A binder for this site had to cover a greasy patch of helical surface, rich in leucine, isoleucine and methionine, while also meeting the arginines and acidic side chains around it. The target was a GAF domain-containing protein from Desulfovibrionaceae, and the starting design was a 90-residue minibinder.

Target sequence: MSEKRKATTSRKELEDRIRTLEEQARLTLDILEMASSLGDFQPSINKLHEPDQILAETGKRIARFVSFHATAFYLVDEQSNDFILRMCEPSVHQEVIRREVTHLIDSGIFAMAIRENRPITVYSQDGNHRLVLHVLATSSRVRGMFVGLTTRAERSISSTLLALLSIVLKNCANAIESFELYQFFYKNRGN

Starting binder sequence: SVTLRETIMSMTDEEIESLSPAAQAVVRELQENPDEYEDIFDDFDKTKDPLALFGELANVAEDNGIEISVEELLELVALIVQLFLEQNAQ

Predicted complex (target, then binder):
């Protein structure tokens, strides 16, 4: 009797404790993930993902701290040296972004954004949007360009959030380079 | 259960003083104007998303002319979440 009542009360207490511990673990992992984005570490080679998966994960992370109307990722095609659109979320904005990026490339603003290696904000041609540009680069080379689209009526992104954006995009570029190096090594083994 | 608003309002002087001056200024703004930031508190109570909270508090700092680094703000968010978890664990 005493042990059965104790076990029943203990079961409810254990279930509540488990739920609390699971929530604590999730929140702790989220904080550690944020801290690792700030750390001087290379993206784990053990987590090699295809470039499109890396871009999707990066976009999801950015959306948690900055609300863009649309986000797009361009990667450099090594043969042509052209920037190729790899991802646009939501995809309905793809044509607007392609048009604006073509203009930014032709006007030399993409080249300037690459040299600056920091967030660069410009207005769209019709003046209704702002575009946030940031190179995807490692210490060794340029991998691509991030393009974030906001409406002109929205608030400016804080300097703190632009700094976090830069850290996240550096990690993205390092992850893509890690995948490319793995692919190069794997192909050269003849397998 | 304890809300994020309750967690922030109950922060002790010792806890606040452990933060950088910029992070202390953010906490004071939240404590002095809690109704203004009710949507921030409600969003965290629903989602329990520390990165979203980080983004919201960066905007609070920007709106109030508080220059805060990514590291300073991360330490603030980590402390708030730690206190929230402790208060909801009892």
């Amino acid at each position: 009797m005493s042990e059965k009542r104790k076990a029943t009360t203990s079961r409810k207490e254990l279930e509540d404790r488990i739920r609390t511990l699971e929530e604590q673990a999730r929140l702790t992992l989220d904080i550690l993930e944020m801290a690792s984005s700030l750390g001087d570490f290379q993206p784990s080679i053990n987590k090699l993902h295809e470039p499109d998966q890396i871009l999707a994960e990066t976009g999801k992370r950015i959306a948690r701290f900055v609300s863009f109307h649309a986000t797009a990722f361009y990667l450099v095609d090594e043969q042509s040296n052209d920037f190729i659109l790899r991802m646009c979320e939501p995809s309905v904005h793809q044509e607007v972004i392609r048009r604006e990026v073509t203009h930014l490339i032709d006007s030399g603003i993409f080249a300037m954004a690459i040299r600056e290696n920091r967030p660069i904000t410009v207005y769209s041609q019709d003046g209704n949007h702002r575009l946030v540009l940031h190179v995807l680069a490692t210490s060794s080379r340029v991998r691509g360009m991030f393009v974030g689209l906001t409406t002109r009526a929205e608030r400016s992104i804080s300097s703190t959030l632009l700094a976090l954006l830069s850290i996240v995009l550096k990690n993205c570029a390092n992850a893509i380079e890690s995948f490319e190096l793995y692919q190069f090594f794997y192909k050269n083994r003849g397998n | 259960s304890v809300t994020l608003r309750e967690t922030i309002m109950s922060m002790t002087d010792e806890e606040i003083e452990s933060l950088s001056p910029a992070a202390q200024a953010v906490v004071r703004e939240l404590q002095e104007n809690p109704d203004e930031y009710e949507d921030i508190f409600d969003d965290f109570d629903k989602t329990k998303d520390p990165l979203a909270l980080f983004g919201e508090l960066a905007n609070v700092a920007e709106d109030n002319g508080i220059e805060i680094s990514v590291e300073e703000l991360l330490e603030l968010v980590a402390l708030i979440v730690q206190l929230f978890l402790e208060q909801n664990a009892q």

All structures and outcomes here came from computer prediction, and none was measured in an experiment. At the start, the binder's fifth and sixth helices lay across the hydrophobic patch, while on the loop before them Lys48 and Asp49 formed salt bridges with target Glu23 and Arg64, respectively. Each design added binder mutations to the best design so far and was compared with it.

With T47R/P50L/A52P/E62D, the modelled interface deteriorated sharply. Binder Pro50 had rested on target Leu27, Asp30 and Ile31; leucine gave up Leu27 and reached Met34. Proline at 52, which has no amide hydrogen to donate, lost the backbone hydrogen bond to target Arg64. Binder Arg47 stayed peripheral, and Asp62 gained a salt bridge to target Arg155. The lost contacts may have outweighed that gain.

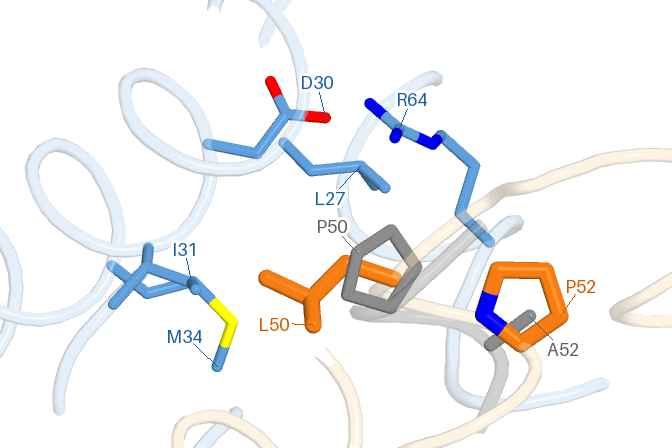
P50L and A52P near target Leu27, Asp30, Ile31, Met34 and Arg64, with old side chains gray, new ones orange and target residues blue. Here and below, any dashes link polar atoms that lie close in one sampled model; some don't hold up in repeat predictions, and the text doesn't count them.

L51A/N59R/L73I/L85A was predicted to be strongly deleterious, and the binder could not be placed reliably. Its Leu51 had packed against target Met34, Arg61, Arg64 and Phe65, and its Leu85 against Gln24 and Leu27. Alanines would strip much of that hydrophobic cover, while arginine at 59 would put a positive charge beside target Arg155. Binder Leu73 had only grazed the target.

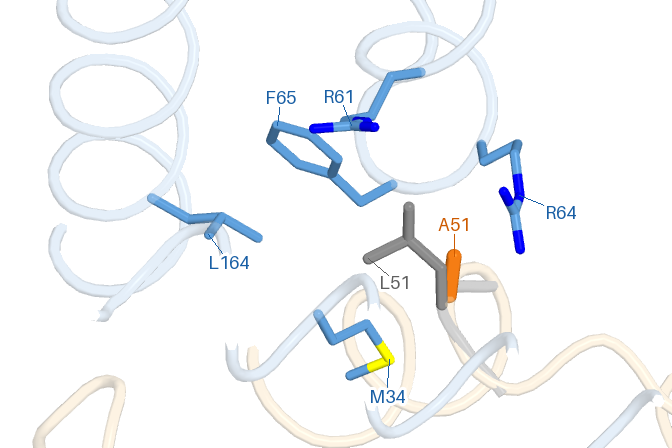
L51A, overlaid on the earlier pose, near target Met34, Arg61, Arg64 and Phe65.

The predicted effect of T3L/T47E/E62D/L85I was positive, and all four mutations were carried forward. Binder Leu3 made no lasting contact, Glu47 only brushed target Arg26, and Asp62 still lay against Ser158. Ile85 kept the leucine's packing on target Gln24 and Leu27, and neighbouring binder Phe84 now met Leu27 too. Fuller burial of Leu27 may have helped, but no single mutation could be credited.

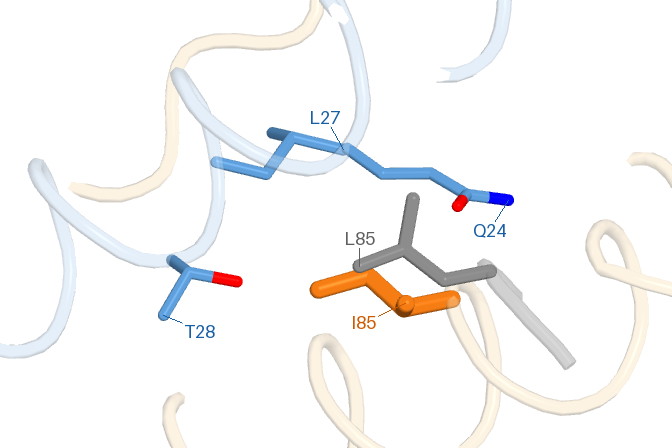
L85I beside target Gln24, Leu27 and Thr28.

F44V/N59F had a large negative predicted effect, leaving the binding pose uncertain. Binder Phe44 had covered target Leu27, which a short valine might not reach. At 59, a bulky ring replaced a small polar amide that had rested against target Arg155. Either change could have been responsible.

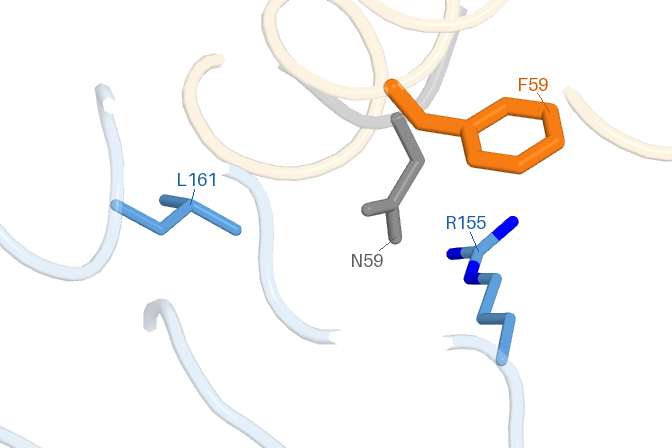
N59F near target Arg155 and Leu161.

The modelled interface deteriorated greatly with I68L/L74I. Binder residue 68 kept its backbone hydrogen bond to target Thr160, but Ile74 did not hold the leucine's contacts with Met34, Ala35 and Leu38, and binder Phe54 came away from Thr160. Both swaps preserved size and hydrophobicity, which suggested that altered branching had disturbed the packing.

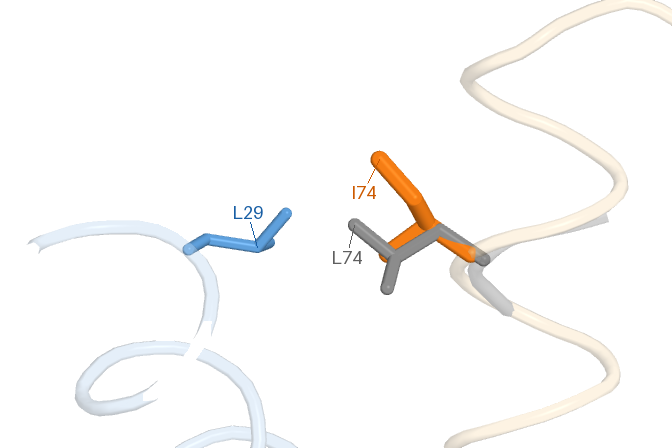
L74I near target Leu29, with the old binder overlaid on the new pose.

D62H/V81F was predicted to be highly deleterious. Binder His62 stayed against target Ser158 and added a hydrogen bond to Ser156, but gave up a negative charge. Binder Val81 had touched both target Leu27 and Ile31, whereas phenylalanine met only Ile31, and binder Lys48 lost its packing on Glu23. The ring may have been too large for that space.

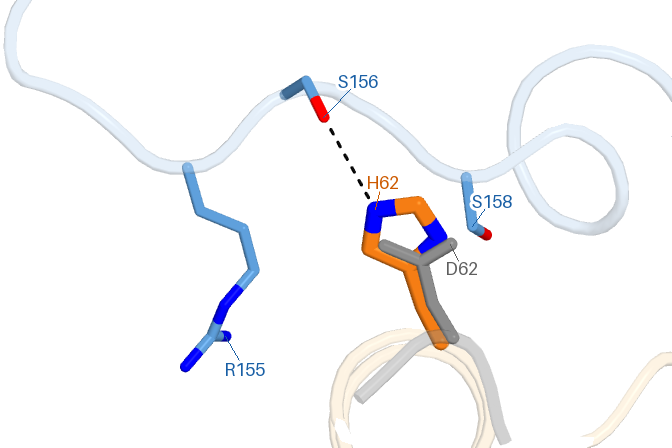
D62H beside target Arg155, Ser156 and Ser158.

L51W alone was predicted to be neutral and was not kept. The tryptophan retained the leucine's contacts with target Met34, Arg61, Arg64 and Phe65 and extended to Asp30, Glu33 and Leu164. There was evidently room for a large aromatic ring, but touching more of the target did not by itself improve the prediction.

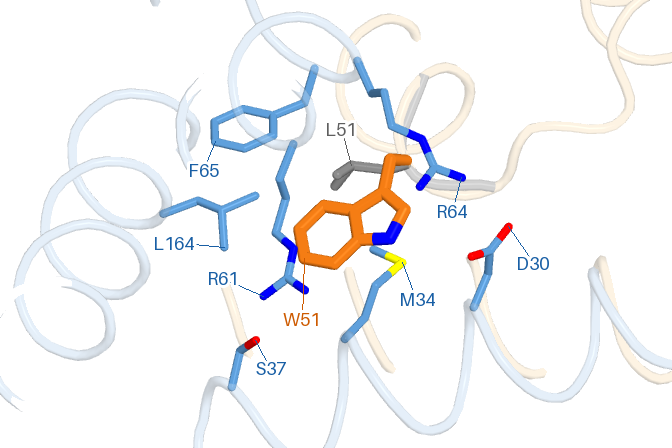
L51W among target Asp30, Met34, Arg61, Arg64, Phe65 and Leu164.

For A52D/I68T, the predicted effect was strongly negative, with no dependable pose. Binder Ala52 and Ile68 had made backbone hydrogen bonds to target Arg64 and Thr160, respectively. Such bonds need a well-positioned main chain, and these more polar side chains may have unsettled it.

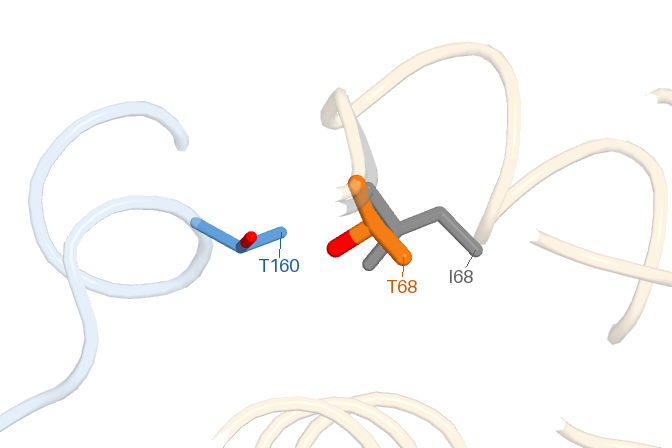
I68T, overlaid on the earlier pose, beside target Thr160.

A58I was enough to make the modelled interface deteriorate severely, and no reliable placement emerged. Binder Ala58, in the fifth helix, had sat against target Thr160 and Leu161. That space probably fitted a methyl group but not a branched side chain, however hydrophobic.

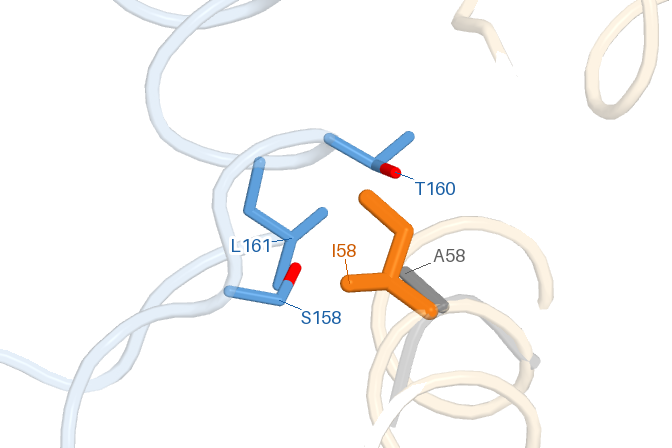
A58I, overlaid on the earlier pose, near target Ser158, Thr160 and Leu161.

D62T, another single mutation, was predicted to be very deleterious and also left the pose unresolved. Binder Asp62 had packed on target Ser158, close to Arg155. Threonine removed the negative charge that glutamate and aspartate had both supplied, and it is a poor helix former, so either property may have mattered.

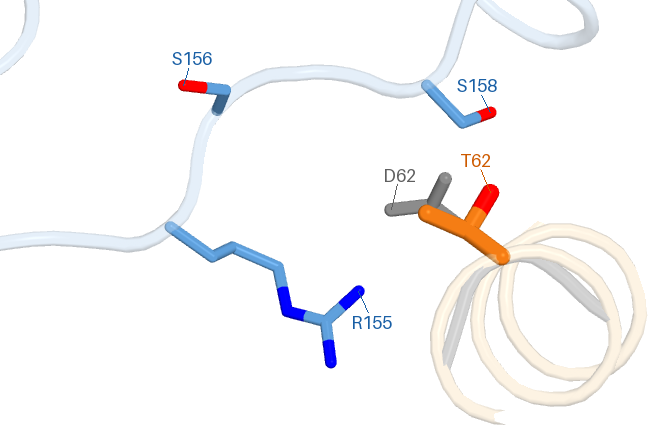
D62T, overlaid on the earlier pose, near target Arg155, Ser156 and Ser158.

With E47Q/A58E/V77L/A89K, the predicted effect was heavily negative and the binder found no convincing position. Its residues 47, 77 and 89 had made only glancing contacts. Glutamate at 58 would force a longer, charged side chain against target Thr160 and Leu161, a plausible cause given the isoleucine result, though not an isolated one.

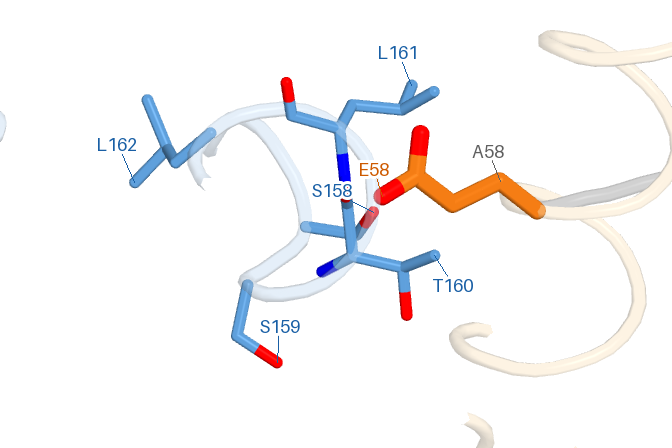
A58E, overlaid on the earlier pose, near target Ser158, Thr160 and Leu161.

G55V left the modelled interface essentially unchanged and was set aside. Valine packed on target Phe65 and Leu161, which glycine had hardly reached; binder Val70 also gained Ile167, and Ile85 a backbone hydrogen bond to Gln24. However, binder Leu51 lost Arg61 and Phe65, and Ala52 lost its hydrogen bond to Arg64. Gains and losses apparently cancelled.

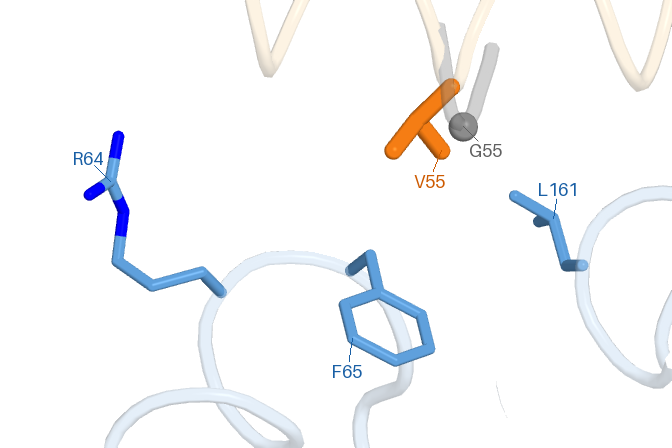
G55V beside target Arg64, Phe65 and Leu161.

The modelled interface improved with L51W/L74I, which became the best design so far. Binder Trp51 made the same broad contacts as when tried alone, and Ile74 this time preserved the packing on target Met34, Ala35 and Leu38. Because L51W alone had been neutral, the gain seemed to come from Ile74 or from the pairing, with both residues touching Met34. The earlier setback with I68L/L74I thus had not ruled out isoleucine at 74.

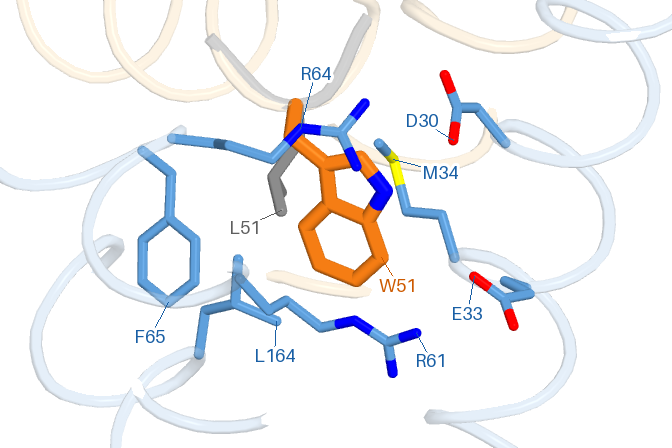
L51W among target Asp30, Glu33, Met34, Arg61, Arg64, Phe65 and Leu164.

P50V/D63N/F84N/I85F had a negative predicted effect. Binder positions 50, 84 and 85 all lost contact with target Leu27, as did Phe44, while Val50 reached Ile31 and Met34 instead. Binder Asn63 reduced a salt bridge with target Arg155 to a hydrogen bond, and the bridge from binder Lys48 to Glu23 disappeared. Uncovering Leu27 and losing these charge pairs probably both contributed.

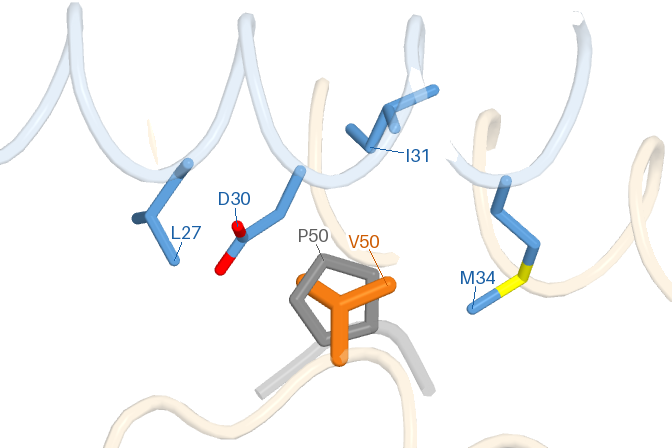
P50V near target Leu27, Asp30, Ile31 and Met34.

I74Q was predicted to be beneficial and was carried forward. Glutamine packed on the same target residues, Met34, Ala35 and Leu38, while binder Trp51 lost Glu33 and Glu71 lost Leu38. These contacts did not explain the gain. Possibly the longer, flexible side chain, which also suits a helix better, fitted the surface while leaving its amide exposed to water.

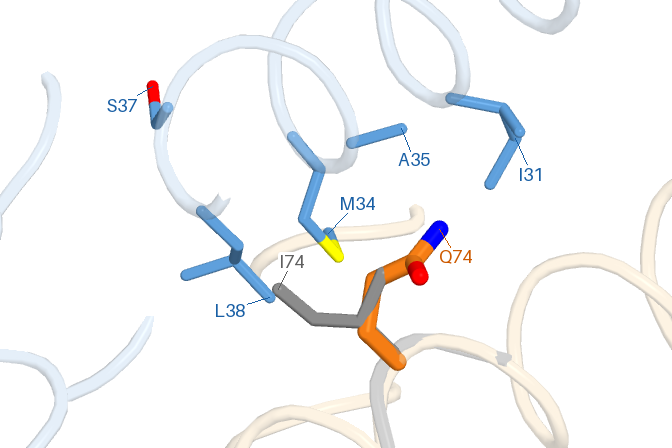
I74Q beside target Ile31, Met34, Ala35 and Leu38.

Under W51F/F54N/G55F/I85Y, the modelled interface deteriorated drastically and no trustworthy pose remained. Binder Phe54 had nestled among target Met34, Thr160, Leu161 and Leu164, a largely nonpolar setting ill suited to asparagine. The design also shrank the ring at 51 and introduced rings at 55 and 85, so the cause could not be singled out.

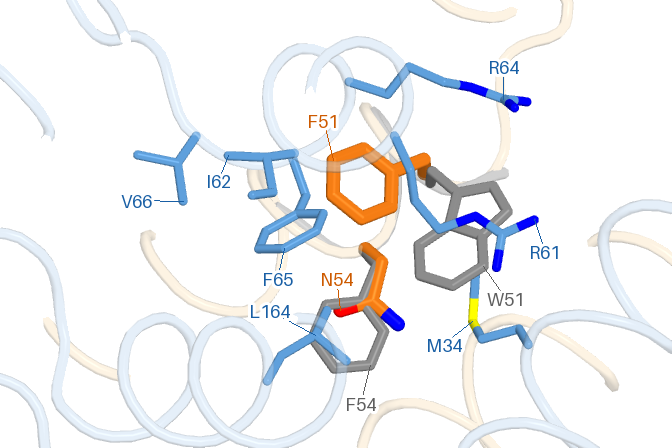
W51F and F54N, overlaid on the earlier pose, near target Met34, Arg61, Arg64, Phe65 and Leu164.

Q74V was predicted to be deleterious. Valine still touched target Met34, Ala35 and Leu38, and binder Glu71 regained Leu38, so again the contacts offered no explanation. Valine and isoleucine both branch next to the backbone and both fared worse than glutamine, hinting that shape mattered more here than hydrophobicity.

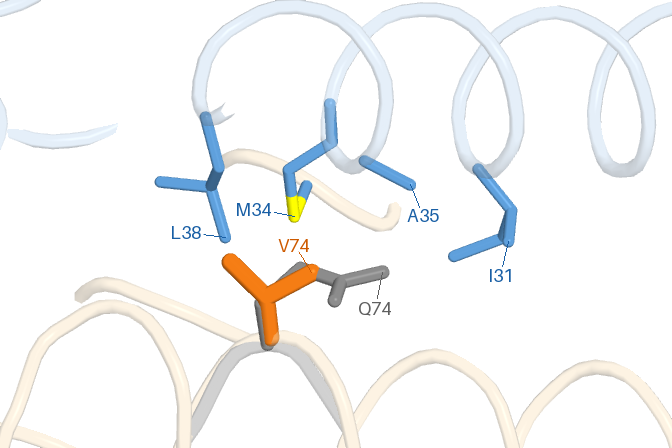
Q74V beside target Ile31, Met34, Ala35 and Leu38.

The best design overall carried T3L/T47E/L51W/E62D/L74Q/L85I. Its interface was predicted with confidence and was much improved over the start.

Final binder sequence: SVLLRETIMSMTDEEIESLSPAAQAVVRELQENPDEYEDIFDDFDKEKDPWALFGELANVADDNGIEISVEELQELVALIVQLFIEQNAQ

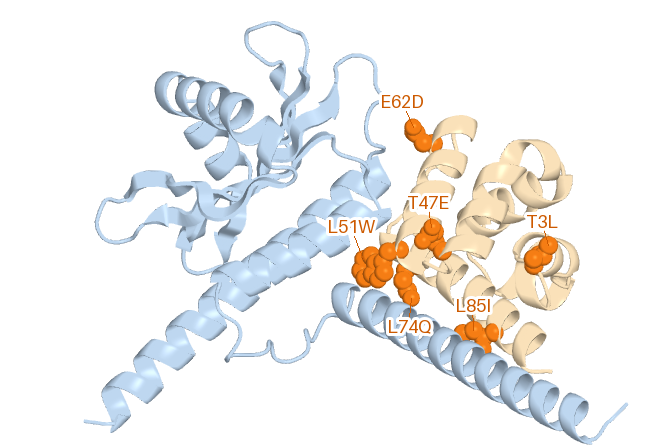
The whole final complex, with the target pale blue, the binder pale orange and the side chains that differ from the start as orange spheres.

For this target, the predictions favored a closely fitted hydrophobic core. Binder Trp51 and Phe54 covered the area around target Met34 and Leu164, with Val70 alongside, while Phe44, Pro50, Val81, Phe84 and Ile85 surrounded target Leu27. Position 51 accepted leucine or tryptophan, position 58 did best with a small alanine, and position 74 preferred glutamine to isoleucine or valine.

Around that core, the predictions favored complementary charges: binder Asp62 and Asp63 facing target Arg155, Asp49 facing Arg64, and Lys48 facing Glu23. Every improved design also kept Ala52 and Ile68, whose backbones bonded to the target. The changes to avoid were added bulk at 58 and loss of the acid at 62, and, on the weaker evidence of combined mutations, uncovering target Leu27, putting a polar residue at 54 or crowding 59 and 81.